Biochemist: The target is a DUF3244 domain-containing protein from Bacteroidales, possibly a single domain of it: MKKNKGERPRMPAMITVDCWYGNGELSIEFRDPEGECDITVTDTATGFTVTDTFDSTLPYTIYIGTPQSATITLSTEEGNTYYGEIH

The starting binder is a nanobody, numbered sequentially along its chain: QVQLVESGGGLVQAGGSLRLSCAASGSVSSNARMGWYRQAPGKQRELVATIKGDRPPGYADSVKGRFTISRDNAKNTVYLQMNSLKPEDTAVYYCRHVEIGIGNYDRYWGQGTQVTVSS

Folding the sequences together gives this model.
Amino acid sequence: MKKNKGERPRMPAMITVDCWYGNGELSIEFRDPEGECDITVTDTATGFTVTDTFDSTLPYTIYIGTPQSATITLSTEEGNTYYGEIH
Amino acid sequence: QVQLVESGGGLVQAGGSLRLSCAASGSVSSNARMGWYRQAPGKQRELVATIKGDRPPGYADSVKGRFTISRDNAKNTVYLQMNSLKPEDTAVYYCRHVEIGIGNYDRYWGQGTQVTVSS
């Protein structure tokens, strides 16, 4: 997951979001919670979009199937935005 | 618009139990995220429990094994069963309702209900 909203490159004390994808499931975990978080996953070939919300104090998992490629956007209550990609 | 009506708070001795209710009315979707937050005096509001759809509920570590969130979809009501209460659970408990839909991220708080746990 790329962490690019004005943030410095990842550092041990500054790691904020870990992201995993497997078996059709996307998992997200904030090391330092940022309040409520909105997630958007867009299949880049079809434009099909899944949206959801969760609280970043808890591990989050969502089924997204097996798109050939997808973009992931996280927007947090603290005002940060995170981008990721799946291939 | 969504209106939230909370009930079930009160004074209870440590080790006791309470059940909070939060009824959502108005234009609600069956896929809304609902939950409970709490705020003790001088502290930030924190997540207690959350539930959405058929997913397993989520709990803060401090309440796991003692609190249970559940939902009655026919009544659009979410419950928080609080067992083995501790003085540290004393707070105002707020219901949270977040509607998710295309172009619609309406977010609502309840007015809060006081829970006081005496030692």
């Amino acid at each position: 997951m790329k962490k690019n909203k004005g943030e410095r490159p990842r550092m041990p004390a500054m790691i904020t979001v870990d992201c995993w994808y497997g078996n059709g499931e996307l998992s997200i975990e904030f090391r330092d919670p940022e309040g409520e978080c909105d997630i958007t996953v867009t299949d880049t070939a079809t434009g099909f979009t899944v949206t959801d919300t969760f609280d970043s104090t808890l591990p989050y998992t969502i089924y997204i199937g097996t798109p050939q490629s997808a973009t992931i956007t996280l927007s947090t209550e603290e005002g940060n935005t995170y981008y990721g990609e799946i291939h | 618009q969504v209106q939230l009506v909370e009930s079930g708070g009160g004074l209870v001795q440590a080790g006791g139990s309470l059940r909070l209710s939060c009824a959502a009315s108005g234009s609600v979707s069956s896929n809304a995220r609902m939950g409970w937050y709490r705020q003790a005096p001088g502290k930030q509001r924190e997540l207690v429990a959350t539930i959405k759809g058929d997913r397993p509920p989520g709990y803060a570590d401090s309440v796991k094994g003692r609190f249970t969130i559940s939902r009655d979809n026919a009544k659009n009501t979410v419950y928080l069963q609080m067992n083995s209460l501790k003085p540290e659970d004393t707070a105002v408990y707020y219901c949270r309702h977040v509607e998710i839909g295309i172009g619609n991220y309406d977010r609502y708080w309840g007015q809060g209900t006081q829970v006081t746990v005496s030692s």

Structural biologist: All structures and effects here come from computational predictions, not measurements.

Biochemist: What does R33K with K52Q do to predicted affinity?

Structural biologist: It reduces it sharply, leaving no reliable pose. Beforehand, R33 in CDR1 forms a salt bridge with target E36 and packs against target T53 and F54, while K52 in CDR2 pairs with target D52. Lysine has less reach than arginine and glutamine has no charge, but either replacement could be responsible.

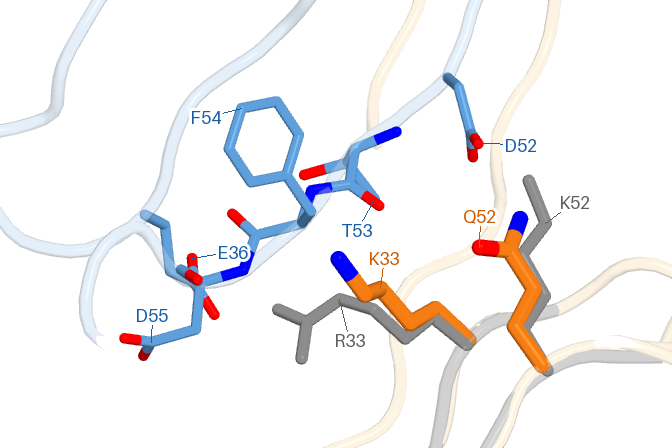
R33K and K52Q overlaid on the earlier pose near target E36, D52, T53 and F54, with old side chains gray, new ones orange and target residues blue. Here and below, any dashes link polar atoms that lie close in one sampled model; the description keeps to bonds found in a majority of the models.

Biochemist: Does the R55K, Y59W candidate show enhanced predicted affinity over the incumbent, our best design so far?

Structural biologist: No, greatly diminished, and its placement is uncertain. Both sit in CDR2, where R55 bridges to target D52 and Y59 grazes target L58. Lysine keeps the charge but offers fewer hydrogen bonds, and tryptophan adds bulk. Their effects can't be separated.

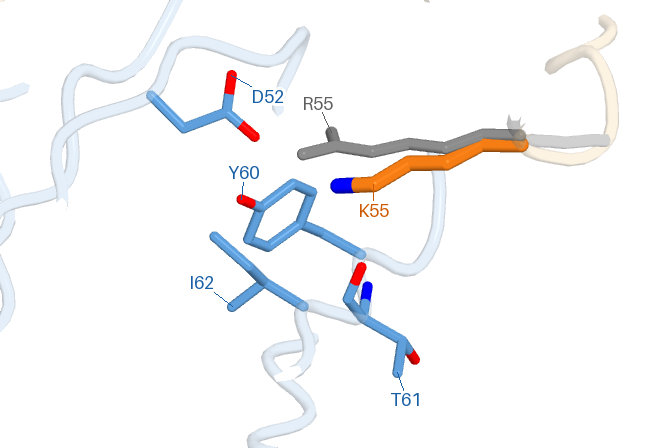
R55K overlaid on the earlier pose near target D52, Y60, T61 and I62.

Biochemist: Does R55K with R107G make the binder stick better in the model?

Structural biologist: No, much worse, with no dependable pose. Besides altering the partner of target D52, this removes the CDR3 side chain that bridges to target E36 and D38. That acidic patch probably needs its positive partners.

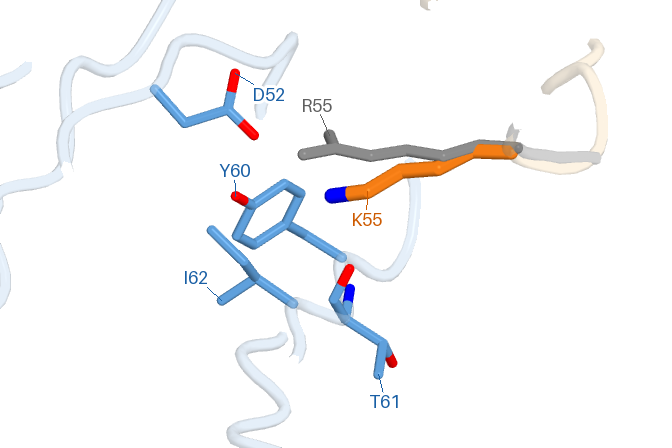
R55K overlaid on the earlier pose beside target D52 and T61.

Biochemist: Say whether V98K raises predicted binding.

Structural biologist: It doesn't; it lowers it steeply. V98 in CDR3 packs against target T53, and with lysine the complex has no trustworthy arrangement. The longer, charged side chain seems poorly accommodated in this background, though the contacts don't show why.

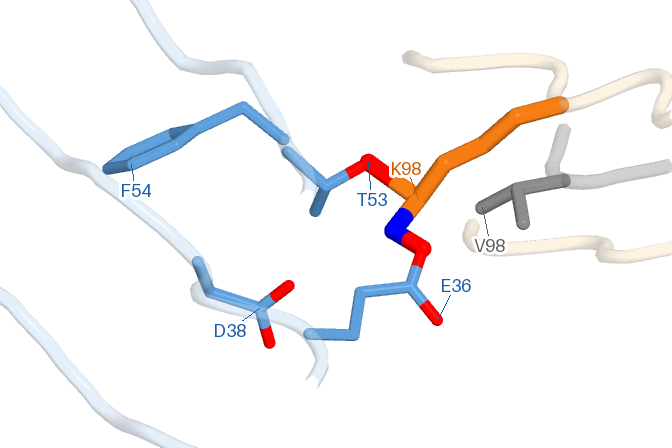
V98K near target E36, D38, T53 and F54.

Biochemist: How do R33Q and T50S affect predicted affinity?

Structural biologist: They reduce it heavily, and the docking becomes uncertain. Glutamine cannot keep the salt bridge from R33 to target E36, while serine trims a CDR2 residue that only brushes target L58. I suspect the lost charge, but neither replacement is isolated.

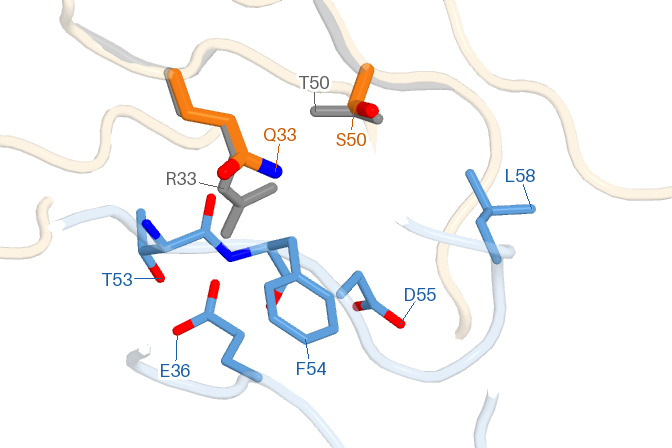
R33Q and T50S overlaid on the earlier pose near target E36, T53, F54 and L58.

Biochemist: Is predicted affinity enhanced in the Y105I candidate?

Structural biologist: Yes, enhanced. The CDR3 tyrosine hardly reaches target D38, whereas isoleucine packs against both D38 and target T51. Elsewhere, binder R33 gains a salt bridge to target D52, framework Y37 a hydrogen bond to target E36, and I100 packing on target T51. A compact, branched side chain apparently lets the loop settle against these strands. This becomes the incumbent.

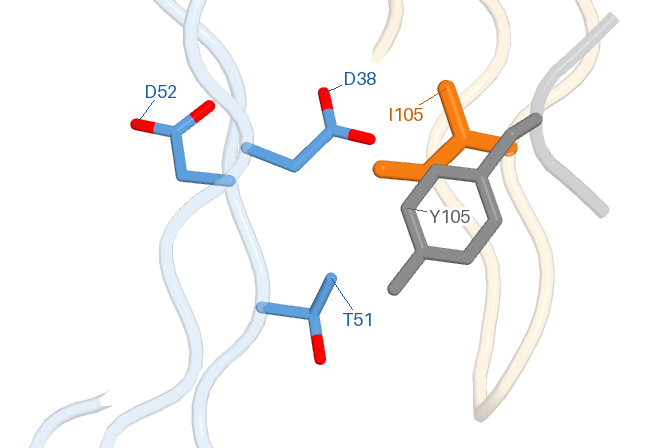
Y105I near target D38, T51 and D52.

Biochemist: Do M34R and V98K together tighten modelled binding?

Structural biologist: Yes, they improve it, and both carry forward. V98 now only skims target E36 and T53, but lysine packs against both, forming a salt bridge with E36 and a hydrogen bond with T53. Binder R33 loses its packing on target F54. Position 34 in CDR1 makes no steady contact with either side chain. Since V98K alone fares badly in the starting design, its fit presumably depends on I105, R34 or both.

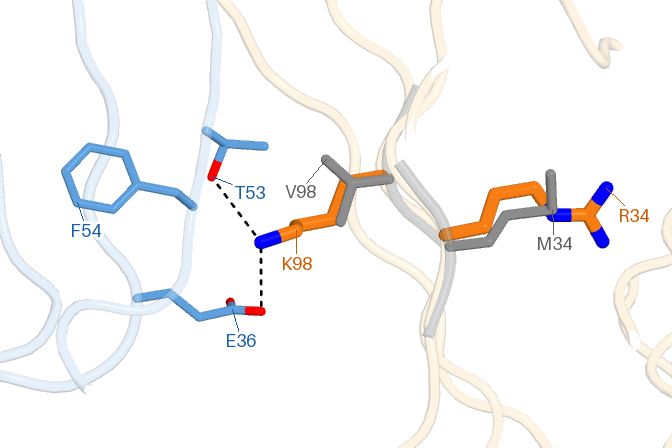
V98K and M34R, with target E36, T53 and F54.

Biochemist: Say whether P56I with I102G raises predicted binding.

Structural biologist: It doesn't; it lowers it greatly. Position 56 in CDR2 has no lasting contact before or after, and glycine removes a faint touch between CDR3 and target T51. Binder R55 loses a hydrogen bond to the backbone of target T61. Removing proline might loosen CDR2, but these contacts hardly explain so large a drop.

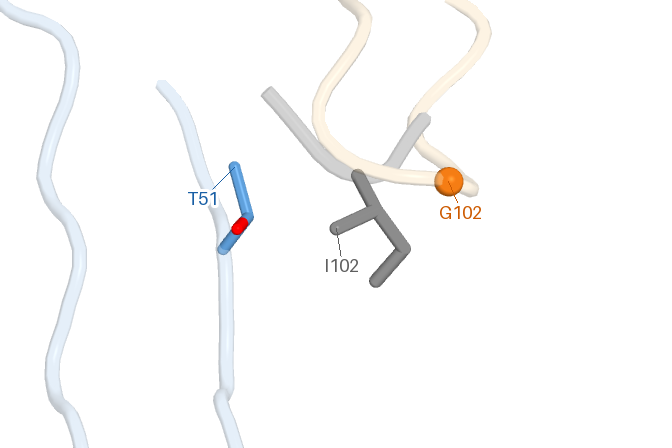
I102G near target T51.

Biochemist: What happens to predicted affinity with R55Y and I100V?

Structural biologist: It falls. Tyrosine gives up the hydrogen bond from R55 to the target T61 backbone and finds no steady substitute. In CDR3, I100 lies across target T51, D52 and T53, while the shorter valine reaches only T51. Both losses plausibly contribute.

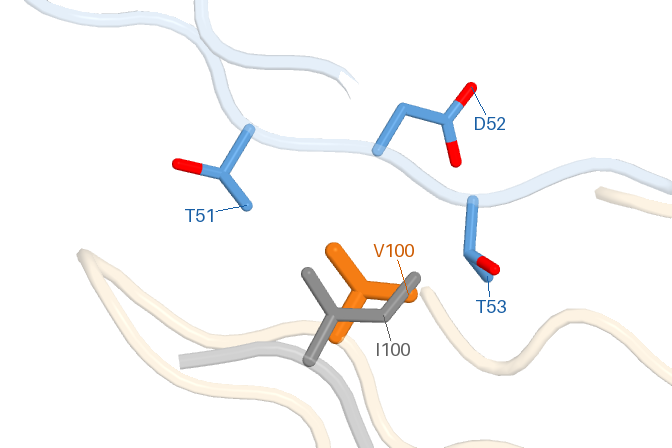
I100V beside target T51, D52 and T53.

Biochemist: Does K52H show enhanced predicted affinity over the incumbent?

Structural biologist: No, comparable, so it isn't kept. By now binder K52 merely packs against target D52, without its original salt bridge. Histidine loses that contact at little apparent cost, perhaps because binder R33 has taken up the charge pairing.

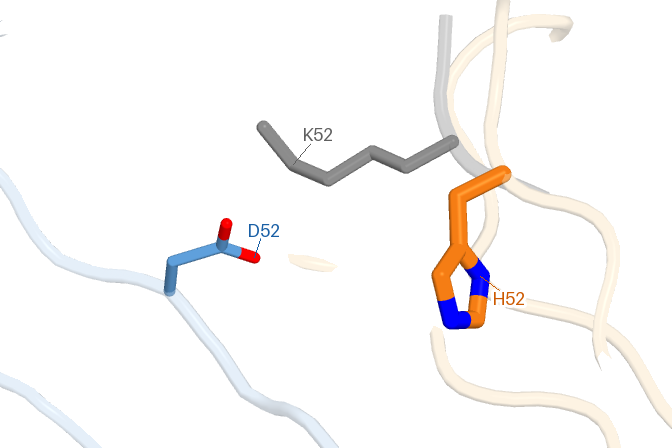
K52H near target D52.

Biochemist: Does K52H combined with G101R and I102G make the binder stick better in the model?

Structural biologist: Yes, it improves binding, and all three enter the incumbent. The contacts don't explain it. None of the new residues touches the target steadily, the packing on target D52 and light contacts with target T51 disappear, and binder R55 loses its bond to target T61. K52H alone is neutral, so the CDR3 pair probably matters, perhaps through loop shape or added positive charge near an acidic surface.

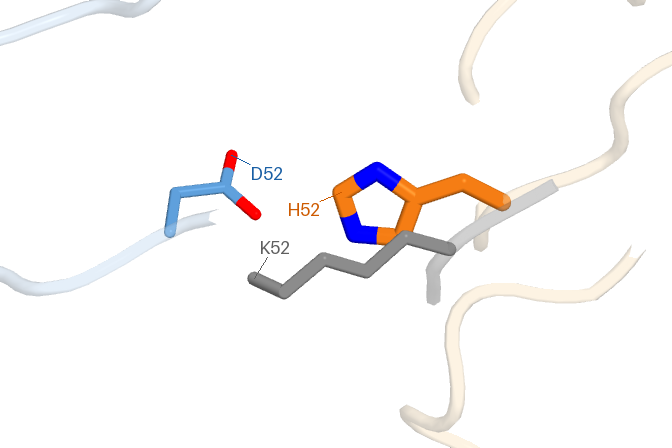
K52H in this candidate, with target D52.

Biochemist: Say whether G58A, I100M and R107I raise predicted binding.

Structural biologist: They don't; they lower it drastically, and no convincing pose remains. Alanine adds a methyl where CDR2 skims target L58, methionine replaces the branched side chain lying on target T51 and D52, and isoleucine cannot keep the salt bridge from R107 to target D38. Any of these could hurt.

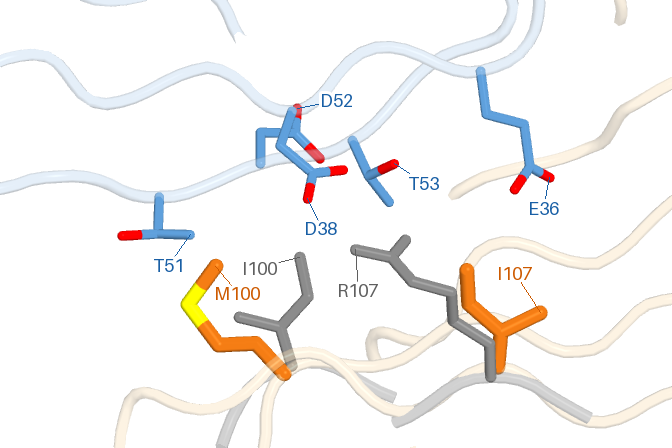
I100M and R107I overlaid on the earlier pose near target D38, T51 and D52.

Biochemist: What does R96N do to predicted affinity?

Structural biologist: It reduces it substantially. R96 in CDR3 forms a salt bridge with target E36, which the short, neutral asparagine scarcely reaches. Binder K98 also loses its hydrogen bond to target T53, and I100 its packing on target T51. The arginine appears to anchor the loop as well as pair the charge.

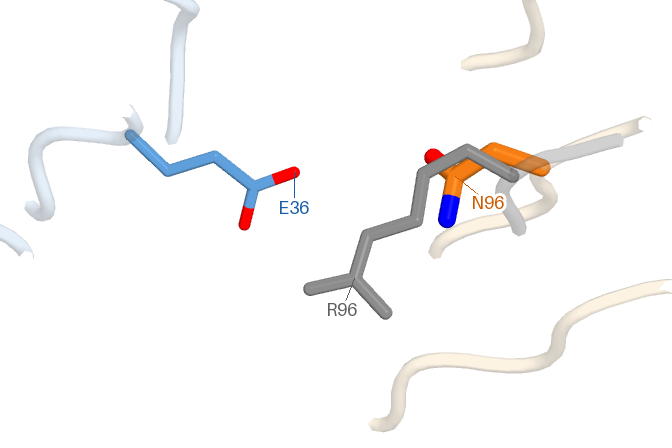
R96N near target E36.

Biochemist: Is predicted affinity enhanced with K98V and N104I?

Structural biologist: No, diminished. Valine still packs on target T53 but loses the hydrogen bond there and the salt bridge to target E36. Binder R33 shifts from target D52 back to E36 and F54, I100 trades target D52 for T53, and I105 leaves T53. Position 104 in CDR3 has no steady contact either way, so losing lysine is the likelier cause, though it isn't isolated.

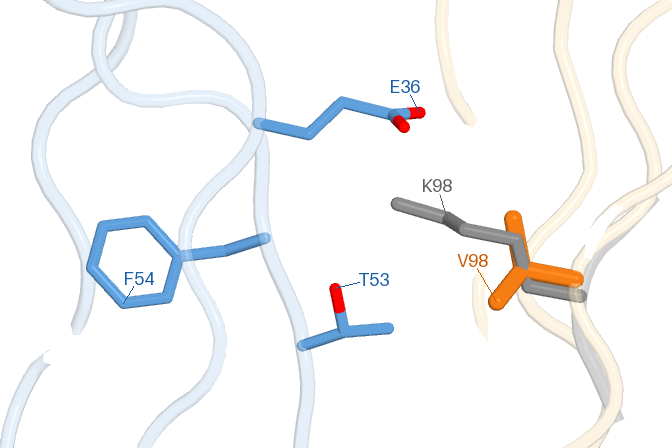
K98V near target E36, T53 and F54.

Biochemist: Does I100L give the binder a better grip in the model?

Structural biologist: No, a far worse one, with no credible pose. Isoleucine packs against target T51 and D52. Leucine is equally large and similarly hydrophobic but branches one carbon farther out, which suggests that this strand surface is selective for shape.

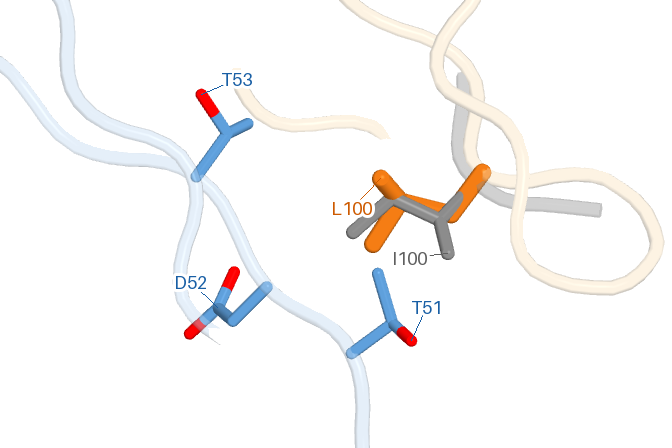
I100L overlaid on the earlier pose beside target T51, D52 and T53.

Biochemist: Say whether R55Y, K98W and I100H raise predicted binding.

Structural biologist: They don't; they lower it severely, leaving the placement unresolved. Rings replace R55, now bridging to target D52 again, K98, which engages target E36 and T53, and I100, which rests on target T51 and D52. Lost charge and poor fit probably combine.

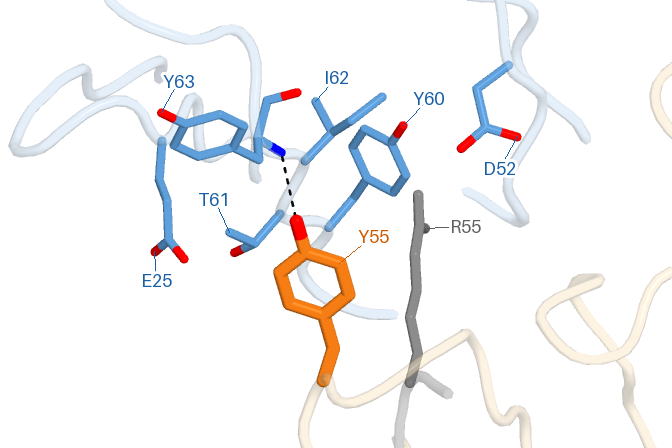
R55Y near target D52, Y60, T61 and I62.

Biochemist: How does Y59L change predicted affinity?

Structural biologist: It leaves it about the same, and the incumbent stands. Tyrosine and leucine both just brush target L58, so this peripheral position doesn't seem to need a ring.

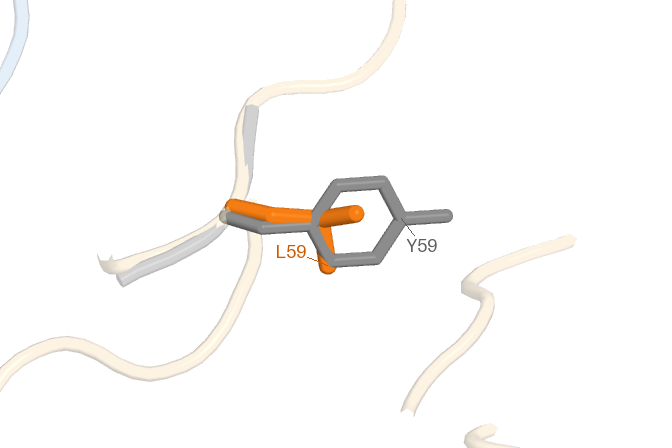
Y59L, with no target residue close enough to be drawn.

Biochemist: Does the G58F, K98W candidate show enhanced predicted affinity?

Structural biologist: No, greatly diminished, without a reliable pose. Phenylalanine adds bulk where glycine lightly meets target L58, and tryptophan cannot supply the salt bridge from K98 to target E36. Crowding, lost charge or both may be responsible.

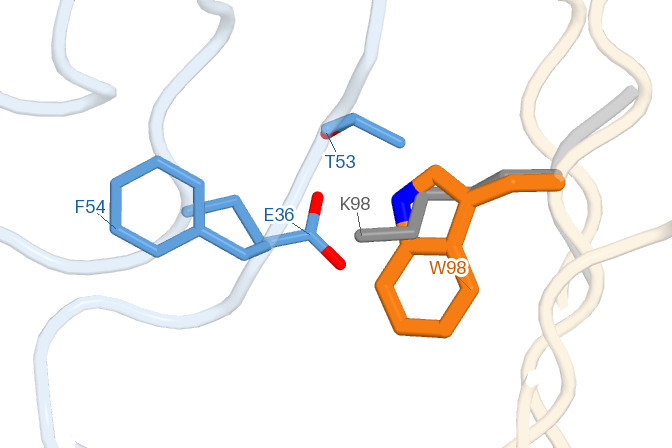
K98W overlaid on the earlier pose near target E36, T53 and F54.

Biochemist: Which design comes out best overall?

Structural biologist: The one carrying M34R, K52H, V98K, G101R, I102G and Y105I. It has a confidently modelled interface and is predicted to bind far better than the start: QVQLVESGGGLVQAGGSLRLSCAASGSVSSNARRGWYRQAPGKQRELVATIHGDRPPGYADSVKGRFTISRDNAKNTVYLQMNSLKPEDTAVYYCRHKEIRGGNIDRYWGQGTQVTVSS

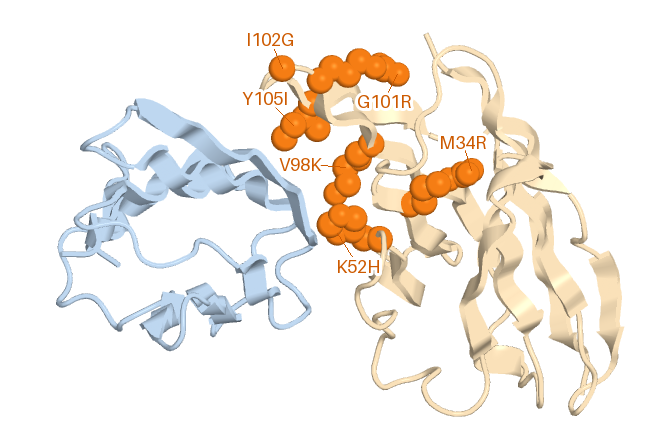
The final complex, with the target pale blue, the binder pale orange and side chains that differ from the start as orange spheres.

Biochemist: What does this target want from a binder?

Structural biologist: The predictions favor long, positive side chains facing its acidic strands: binder R96 and K98 at target E36, R107 at target D38, and R33 and R55 at target D52. Of these, R96 has the clearest individual support, while K98 depends on its background.

They also favor isoleucine at binder positions 100 and 105, together covering target D38 and T51 through T53. In the framework, Y37 hydrogen-bonds to target E36 and D55, and L47 packs on target D55 and L58, though neither is varied here. Binder position 52 tolerates histidine, and 59 leucine.

The predictions argue against removing the interface's positive charges, reshaping I100 even to leucine, and, less certainly because other replacements accompany them, enlarging binder G58 or putting tryptophan at 98.